Student: How does a binder grip a surface where charged side chains, exposed backbone and small hydrophobic patches lie side by side? That is the problem a nanobody faces on this 4,5-dioxygenase.

The target is: MNTNTDIAGFHAHIYFDTASREAAARVREGLGAKFDVRLGRWHEQPVGPHPKSMYQVAFLPHQFGEVVPWLMVNREGLDILVHPETGDDVKDHTDNSLWLGEKLPLNIEFLQRLKTI

The starting nanobody is: AVQLQASGGGFVQPGGSLRLSCAASGFTLRASIMNWFRQAPGKEREFVSEIRGRGGRTYYADSVKGRFTISRDNSKNTVYLQMNSLRAEDTATYYCAKRFEFDFYDPPIYYWGQGTQVTVSS

The two are predicted to dock like this:
């Protein structure tokens, strides 16, 4: 029996462009200094379902209540996607997602093609 | 704080068995992807085994298939590696790790436990 309460971790995606890259760097430095999170690579070009530059941050479920509120007040206007890891990438980026700032248009069709249903 | 405490290593003769344990604290194993890796002197750290959170699907390096079994006990928040038919080439420090899954465009990152030494020698 599978349940949607089994969350292995969370991702946050910090979106930026050329004008806001320095803000994204400050947010990244703050996350690394304050929390035991895992920081992905800088993606200066769109990758996967993401429509613009971003980096991802991976963290554990018990850290959600510290990391997400910190992002709410320290994101410097950046748009941020937060989603769980439940094993269903499509749902995690859609129904299960949380957006700080503006919701960006993700390429969900890309995620659907990665699933071999 | 997240901790992975590996134990159960030791000296064993070829053909013998050992069971490694990895007690986790600071997170729940049930939903986690957990790994065993090993590193022999002078070699790079290598994948040994993985157990997935949902469904409990298991994966093994070819060199250990049929001899090693990964399992977990969610009530004890502990992962195990049963090692049978041990050979001299299994001598290594064994590490338990939580696999931190990024989306496919970034390499995975691990929380590593402290290693436990396994020595297979006559």
């Amino acid at each position: 029996m599978n349940t949607n309460t089994d969350i292995a971790g969370f991702h946050a995606h910090i979106y930026f462009d050329t004008a806001s890259r320095e803000a994204a760097a400050r947010v990244r430095e703050g996350l690394g200094a304050k929390f035991d999170v895992r920081l992905g690579r800088w993606h200066e070009q769109p990758v996967g379902p993401h429509p613009k530059s971003m980096y991802q941050v991976a963290f554990l479920p018990h850290q959600f209540g510290e990391v997400v509120p910190w992002l709410m007040v320290n994101r410097e206007g950046l748009d941020i996607l937060v989603h769980p890891e439940t094993g269903d990438d499509v749902k995690d980026h859609t129904d299960n997602s949380l957006w700080l700032g503006e919701k960006l248009p993700l390429n969900i069709e890309f995620l659907q093609r990665l699933k071999t249903i | 704080a997240v901790q992975l405490q590996a134990s159960g290593g030791g000296f064993v003769q070829p053909g013998g068995s050992l069971r490694l344990s990895c007690a986790a604290s600071g997170f729940t194993l049930r939903a986690s992807i957990m790994n065993w890796f090993r590193q022999a002197p002078g070699k790079e750290r290598e994948f040994v085994s993985e157990i997935r959170g949902r469904g409990g699907r298991t994966y093994y390096a070819d060199s250990v298939k049929g001899r090693f079994t990964i399992s977990r006990d969610n009530s004890k928040n502990t992962v195990y590696l049963q090692m049978n038919s041990l050979r001299a080439e299994d001598t290594a420090t064994y590490y338990c790790a939580k696999r931190f899954e990024f989306d496919f465009y970034d390499p995975p990152i691990y929380y590593w436990g402290q290693g436990t030494q396994v020595t297979v020698s006559s």

Tutor: Structures, and every verdict on binding here, are computed rather than measured. Numbering runs sequentially along each chain, without an antibody scheme. The binder's CDR3 loop makes most of the contacts, around target Arg38 to His43 and Gln56 to Leu60. Each step alters the parent, the best design so far.

Student: How does binding shift, if at all, with R30K/F102I/D106Y?

Tutor: It is predicted to shift downward. In the parent, Arg30 forms a salt bridge with target Asp6, Phe102 lies against target Arg38 to Gly40, and Asp106 hydrogen-bonds to target Arg41, His43 and Gln56. The variant has no reliable pose, so which swap hurts is unclear.

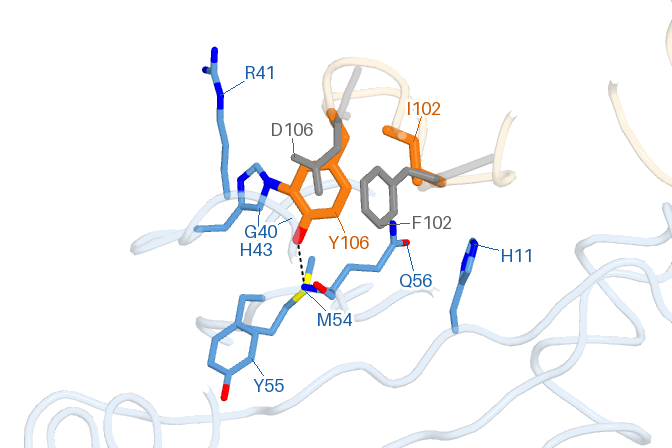
D106Y and F102I near target Gly40, Arg41, His43 and Gln56, with old side chains gray, new ones orange and target residues blue. Here and below, any dashes link polar atoms that lie close in one sampled model; a bond that most other predictions lack is treated as absent in the text.

Student: Does R54S/Y105S/D106E undermine what the parent does well?

Tutor: Yes, in the prediction it does. The parent's Arg54 bonds to the backbone of target Thr86, and its Tyr105 nestles among target His43, Val47, His50 and Met54. Serines may be too short for those contacts, but the variant cannot be placed with confidence, and no single swap can be blamed.

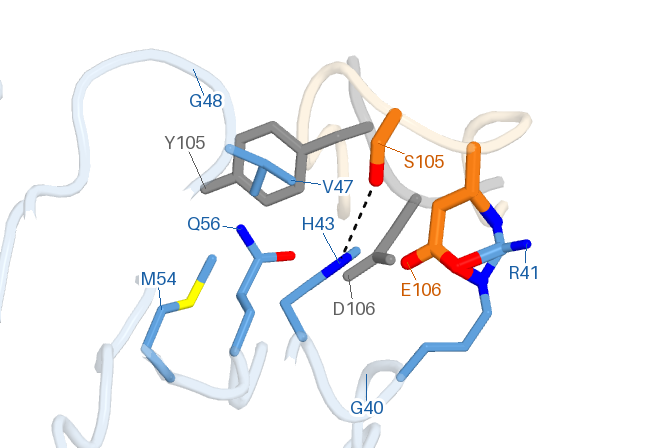
Y105S and D106E beside target Arg41, His43, Val47 and Met54.

Student: Would R54Q alone be a step backward?

Tutor: Yes, predicted binding worsens. Glutamine is shorter than arginine and neutral, so it may miss the backbone of target Thr86, though the resulting pose is too uncertain to tell.

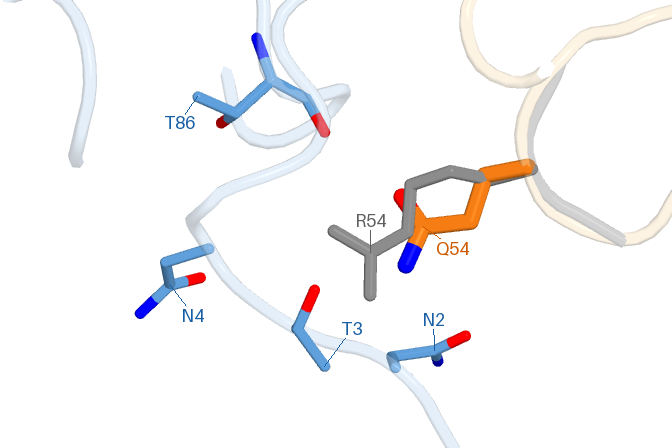
R54Q laid onto the parent's pose, near target Asn4 and Thr86.

Student: Would F100H/F102I/Y105T be expected to raise or lower binding?

Tutor: Lower it, most likely. The parent's Phe100 rests on target Arg38, Ala58, Phe59 and Leu60, and its other two rings cover neighboring surface. No dependable structure emerges, but smaller or more polar replacements plausibly bury less of it.

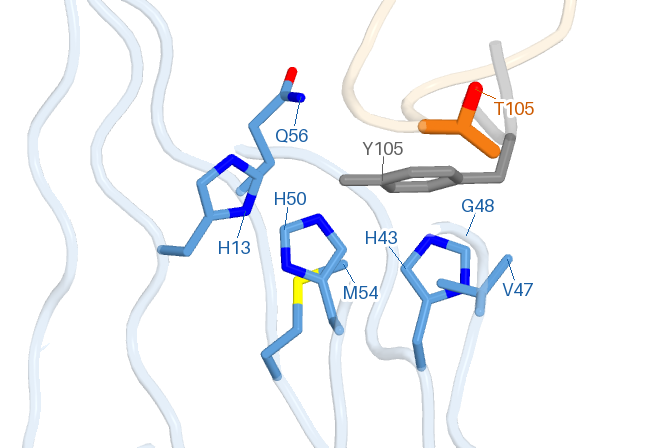
Y105T among target His43, Val47, His50 and Met54.

Student: Can you tell me how binding shifts with Y111K?

Tutor: Downward, by the prediction. Binder Tyr111 leans on target Arg38 and Leu60. Lysine removes the ring and may be repelled by that arginine, although its placement is unresolved.

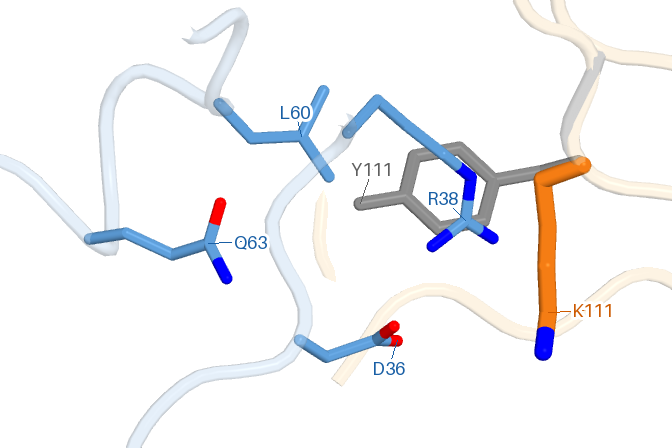
Y111K laid onto the parent's pose, near target Asp36, Arg38 and Leu60.

Student: Does R54T/F100E/Y105H undermine the parent?

Tutor: Yes, it is expected to. Three contacting residues change, and no convincing pose results. One possible cost is putting glutamate's charge where binder Phe100 covers the nonpolar target Ala58 and Leu60.

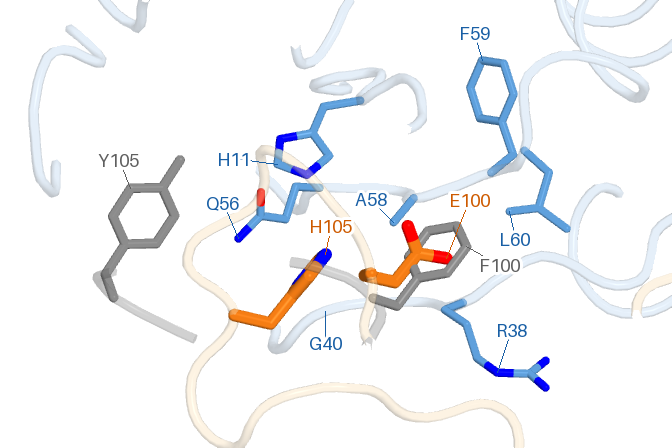
Y105H and F100E laid onto the parent's pose, with target Arg38, Gln56, Ala58 and Leu60.

Student: Would R54G/F102E/Y111N set the binder back?

Tutor: Yes, modelled binding worsens. The binder gives up the side chain that reaches target Thr86 and two rings that touch target Arg38. Lost packing is a reasonable guess, without a trustworthy structure to check.

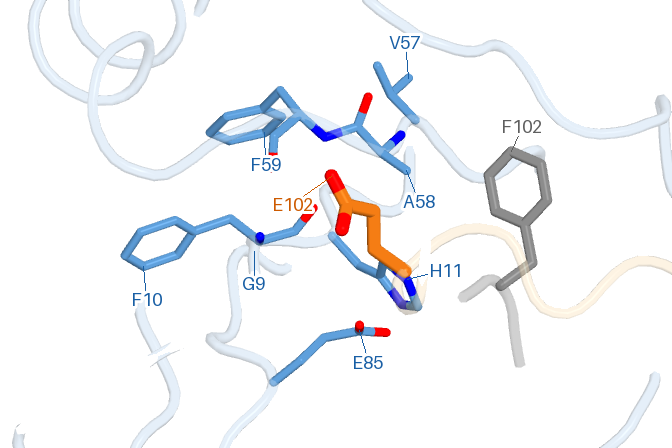
F102E laid onto the parent's pose, near target His11, Ala58 and Glu85.

Student: Should D103S/Y105L/D106I raise or lower binding?

Tutor: Lower it, the prediction says. Removing binder Asp103 might ease repulsion from target Glu85, but isoleucine cannot make the side-chain hydrogen bonds of binder Asp106, nor leucine the tyrosine's bond to target His50. The pose is uncertain, and these effects cannot be separated.

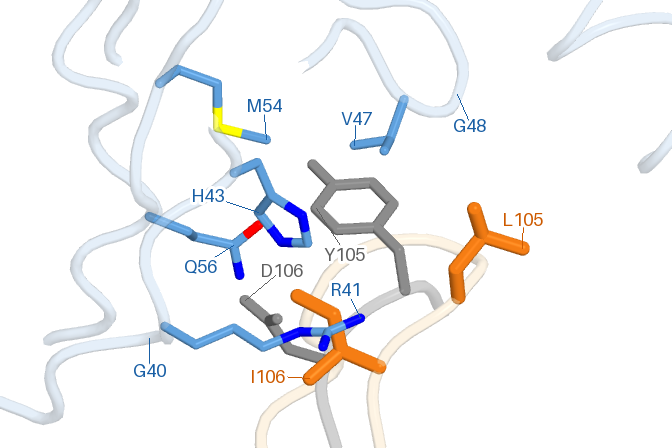
Y105L and D106I beside target Arg41, His43, Met54 and Gln56.

Student: How does binding shift, if at all, with I109Q?

Tutor: Sharply upward in the prediction, and this becomes the parent. Like isoleucine, Gln109 lies against target Arg38, but its amide adds a hydrogen bond to the backbone of target Leu39. That bond probably explains the gain, which comes despite binder Val2 leaving target Leu60 and binder Lys98 losing its bond to target Ala8.

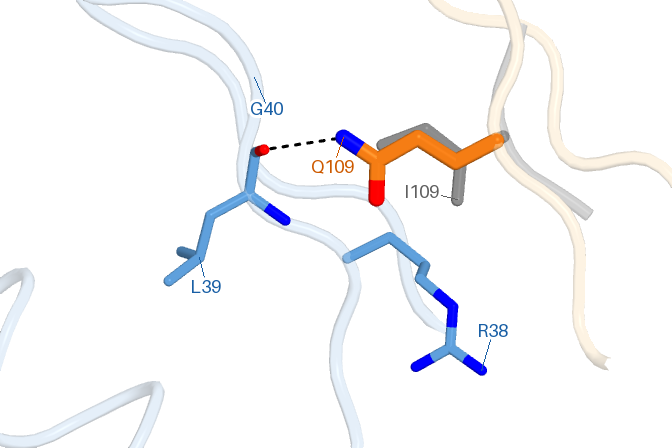
I109Q beside target Arg38, Leu39 and Gly40.

Student: Does S32M/D106E undermine that?

Tutor: No, it is predicted to build on it greatly, and both swaps are kept. Binder Ser32 has no stable contact, whereas methionine reaches target Ala8 and Pro61. Glu106 retains aspartate's bonds to target His43, Gln56 and the Arg41 backbone, while binder Phe104 trades target Leu114 for Val47 and Gly48. The added packing may help, but neither swap is tested alone.

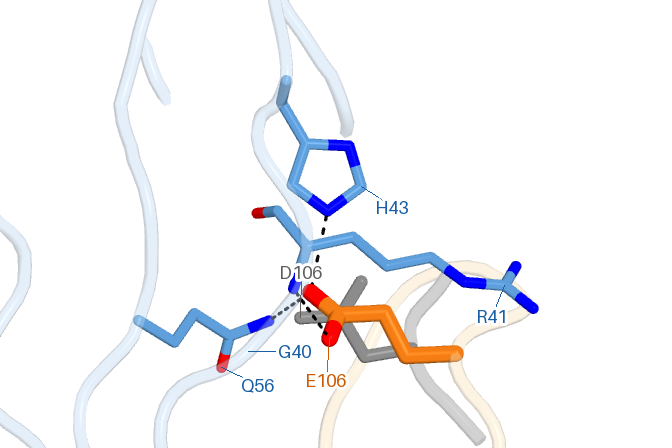
D106E beside target Gly40, Arg41, His43 and Gln56.

Student: Would R54L/Y111I be a step backward?

Tutor: Yes, a large one in predicted binding. In this parent, Arg54 bonds to the backbones of target Asp6 and Thr86, which leucine's side chain cannot do. Binder Tyr111 only grazes target Asp36 and Arg38, but with no reliable pose its replacement remains suspect too.

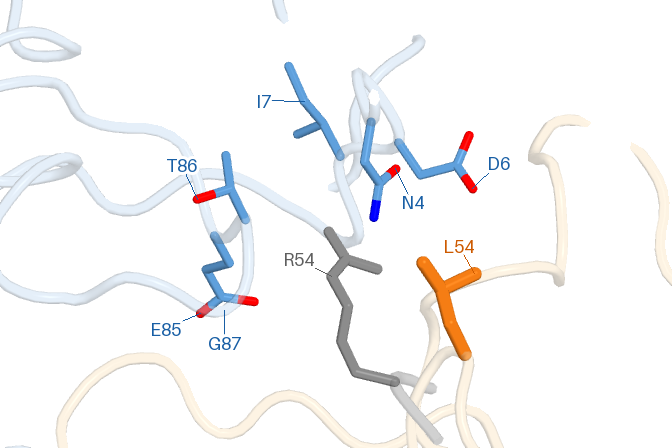
R54L laid onto the parent's pose, near target Asp6, Thr86 and Gly87.

Student: Would you expect G26S/Y111F to raise or lower binding?

Tutor: Lower it, most likely by a lot. Binder Gly26 merely brushes target His62, and binder Tyr111 loses only a hydroxyl. Such light contacts do not explain the drop, and the variant's placement is uncertain.

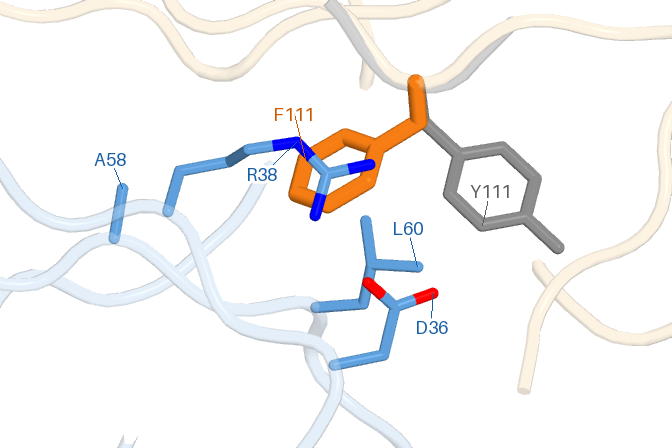
Y111F laid onto the parent's pose, near target Asp36, Arg38 and Leu60.

Student: Which way does binding shift with R30Y/F100E/Q109T?

Tutor: Steeply downward, as computed. No clear pose emerges, but the swaps threaten the salt bridge to target Asp6, the aromatic cover over target Ala58 and Leu60, and the bond to target Leu39.

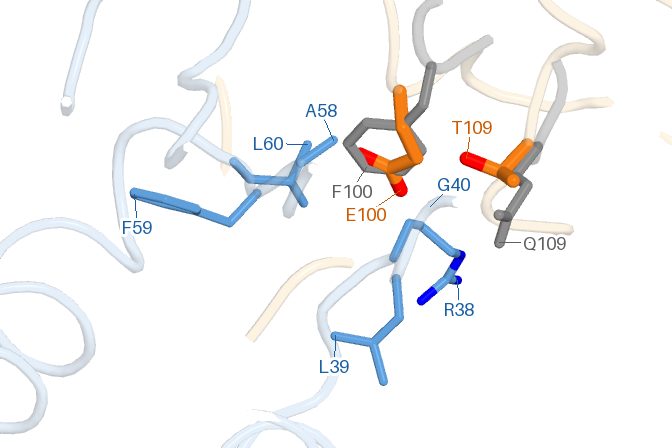
F100E and Q109T laid onto the parent's pose, with target Arg38, Leu39, Ala58 and Leu60.

Student: Does R54Y/Q109M undermine the parent's hold?

Tutor: Yes, the predicted hold weakens. Tyr54 preserves the bonds to the backbones of target Asp6 and Thr86. Met109 still touches target Arg38 but loses the bond to target Leu39, again suggesting that the amide matters, though the tyrosine may share the blame.

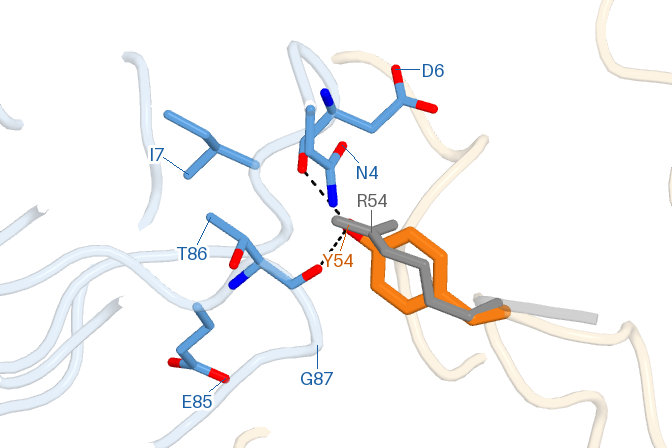
R54Y near target Asp6, Thr86 and Gly87.

Student: Would E101K/Y105G be a step backward?

Tutor: No, a predicted step forward, and both swaps carry on. In the parent, both positions bond through their backbones, 101 to target His11 and 105 to target Arg41, and those bonds survive. The tyrosine no longer has its original packing, so its ring may be dispensable. Lysine may also suit the nearby target Glu85 and Asp89 better than glutamate does.

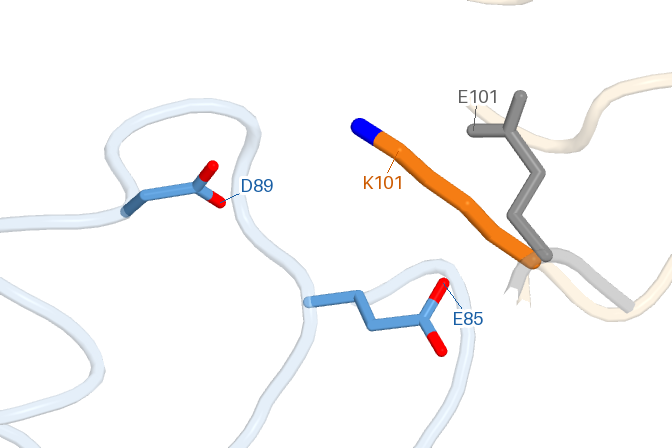
E101K near target Glu85 and Asp89.

Student: Relative to this parent, should M32L/E106D/Q109E raise or lower binding?

Tutor: It is expected to lower it substantially. Binder Leu32 and Asp106 keep their predecessors' contacts, but Glu109 loses the bond to target Leu39, plausibly because a carboxylate cannot donate a hydrogen bond to a backbone carbonyl. Binder Arg30 and Arg54 also lose some contact with target Asp6.

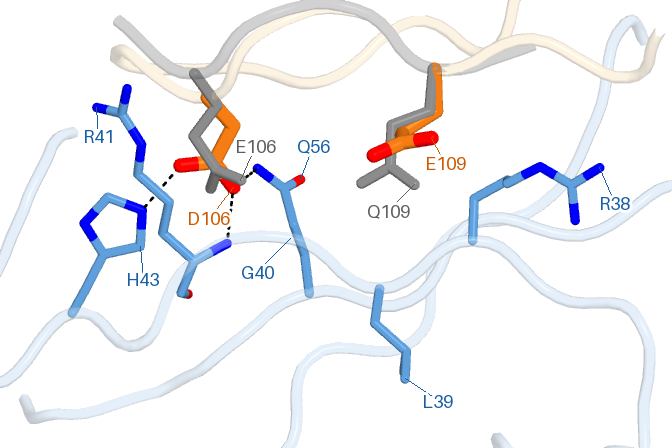
E106D and Q109E beside target Arg38, Leu39, Arg41 and His43.

Student: How does binding shift with A31P/M32A/D103L?

Tutor: Upward in the prediction, giving a new parent. Where alanine skims the surface, Pro31 fits against target Asp6, Ile7, Ala8 and Thr86, while Ala32 surrenders most of methionine's contact. Leu103 replaces a scarcely engaged aspartate and meets target His43 and Met54. The pose shifts too: binder Phe27 gains target Ala8 and Pro61, and binder Arg54 loses its earlier backbone bonds. Better nonpolar packing overall may be responsible.

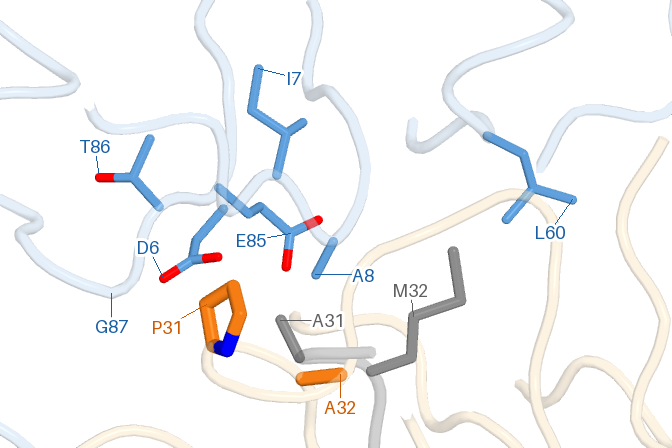
A31P and M32A near target Asp6, Ile7, Ala8 and Thr86.

Student: Does R57S/L103F undermine that fit?

Tutor: No, it is predicted to keep pace, so the parent stays. Binder position 57 makes no lasting contact either way. Phe103 extends leucine's reach to target His13, Val47, His50 and Gln56, so touching more residues need not mean a better design.

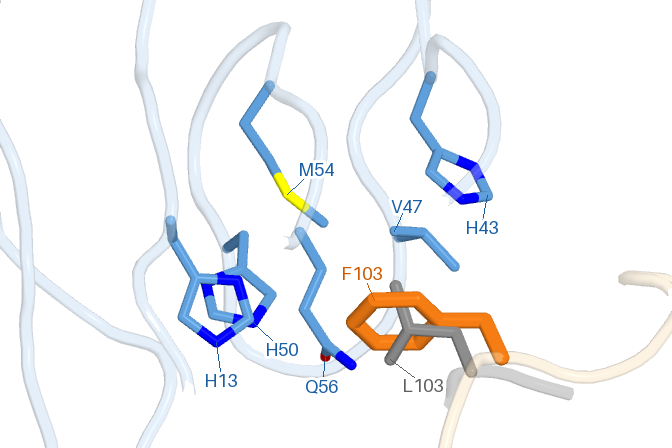
L103F among target His13, His43, Val47, His50, Met54 and Gln56.

Student: Would A32L/E106N be a step backward?

Tutor: Yes, computed binding worsens greatly. Asn106 keeps the bonds to target Arg41 and His43 but lacks glutamate's charge and its contact with target Gly40. Leu32 meets target Ala8, perhaps crowding out binder Phe27, which loses its packing, and binder Thr28 loses a backbone bond to target Ile7. Either swap could be responsible.

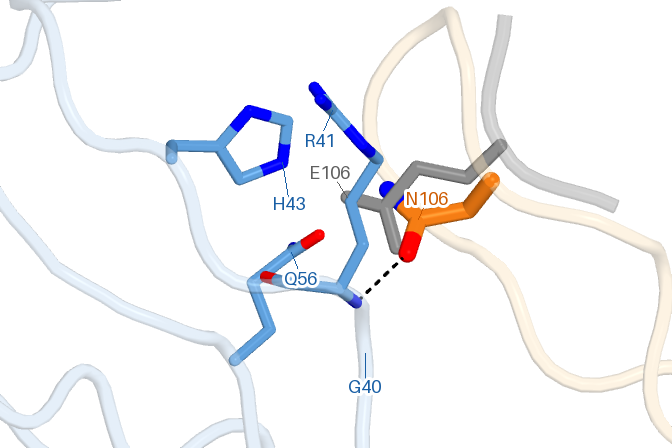
E106N beside target Gly40, Arg41, His43 and Gln56.

Student: Which design comes out best?

Tutor: The one carrying A31P/S32A/E101K/D103L/Y105G/D106E/I109Q, predicted to bind far better than the start.

Its sequence is: AVQLQASGGGFVQPGGSLRLSCAASGFTLRPAIMNWFRQAPGKEREFVSEIRGRGGRTYYADSVKGRFTISRDNSKNTVYLQMNSLRAEDTATYYCAKRFKFLFGEPPQYYWGQGTQVTVSS

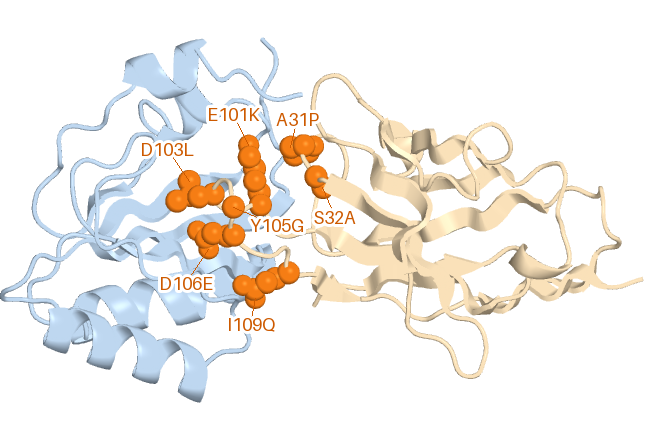
The whole final complex, target pale blue and binder pale orange, with side chains that differ from the start as orange spheres.

Student: So what does this target want from a binder?

Tutor: The predictions favor nonpolar packing combined with hydrogen bonds to exposed backbone. The clearest case is binder Gln109, whose amide reaches the backbone of target Leu39. They also favor an acid at binder 106, glutamate in the best design, facing target Arg41 and His43, and the rings of binder Phe100 and Phe102 over target Arg38 and Ala58, although these positions only change alongside others.

Around that core, the favored binder has a hydrophobic residue at 103 against target His43 and Met54, and Pro31 with a small neighbor at 32 near target Ala8. Its Arg30 and Lys101 form salt bridges with target Asp6 and Asp89 respectively, while its Gly105 bonds through backbone alone.

The predictions argue against charging the binder's aromatic core, removing the amide at 109 or neutralizing 106. They also favor keeping binder Arg54 and Tyr111, since every variant that replaces either fares worse.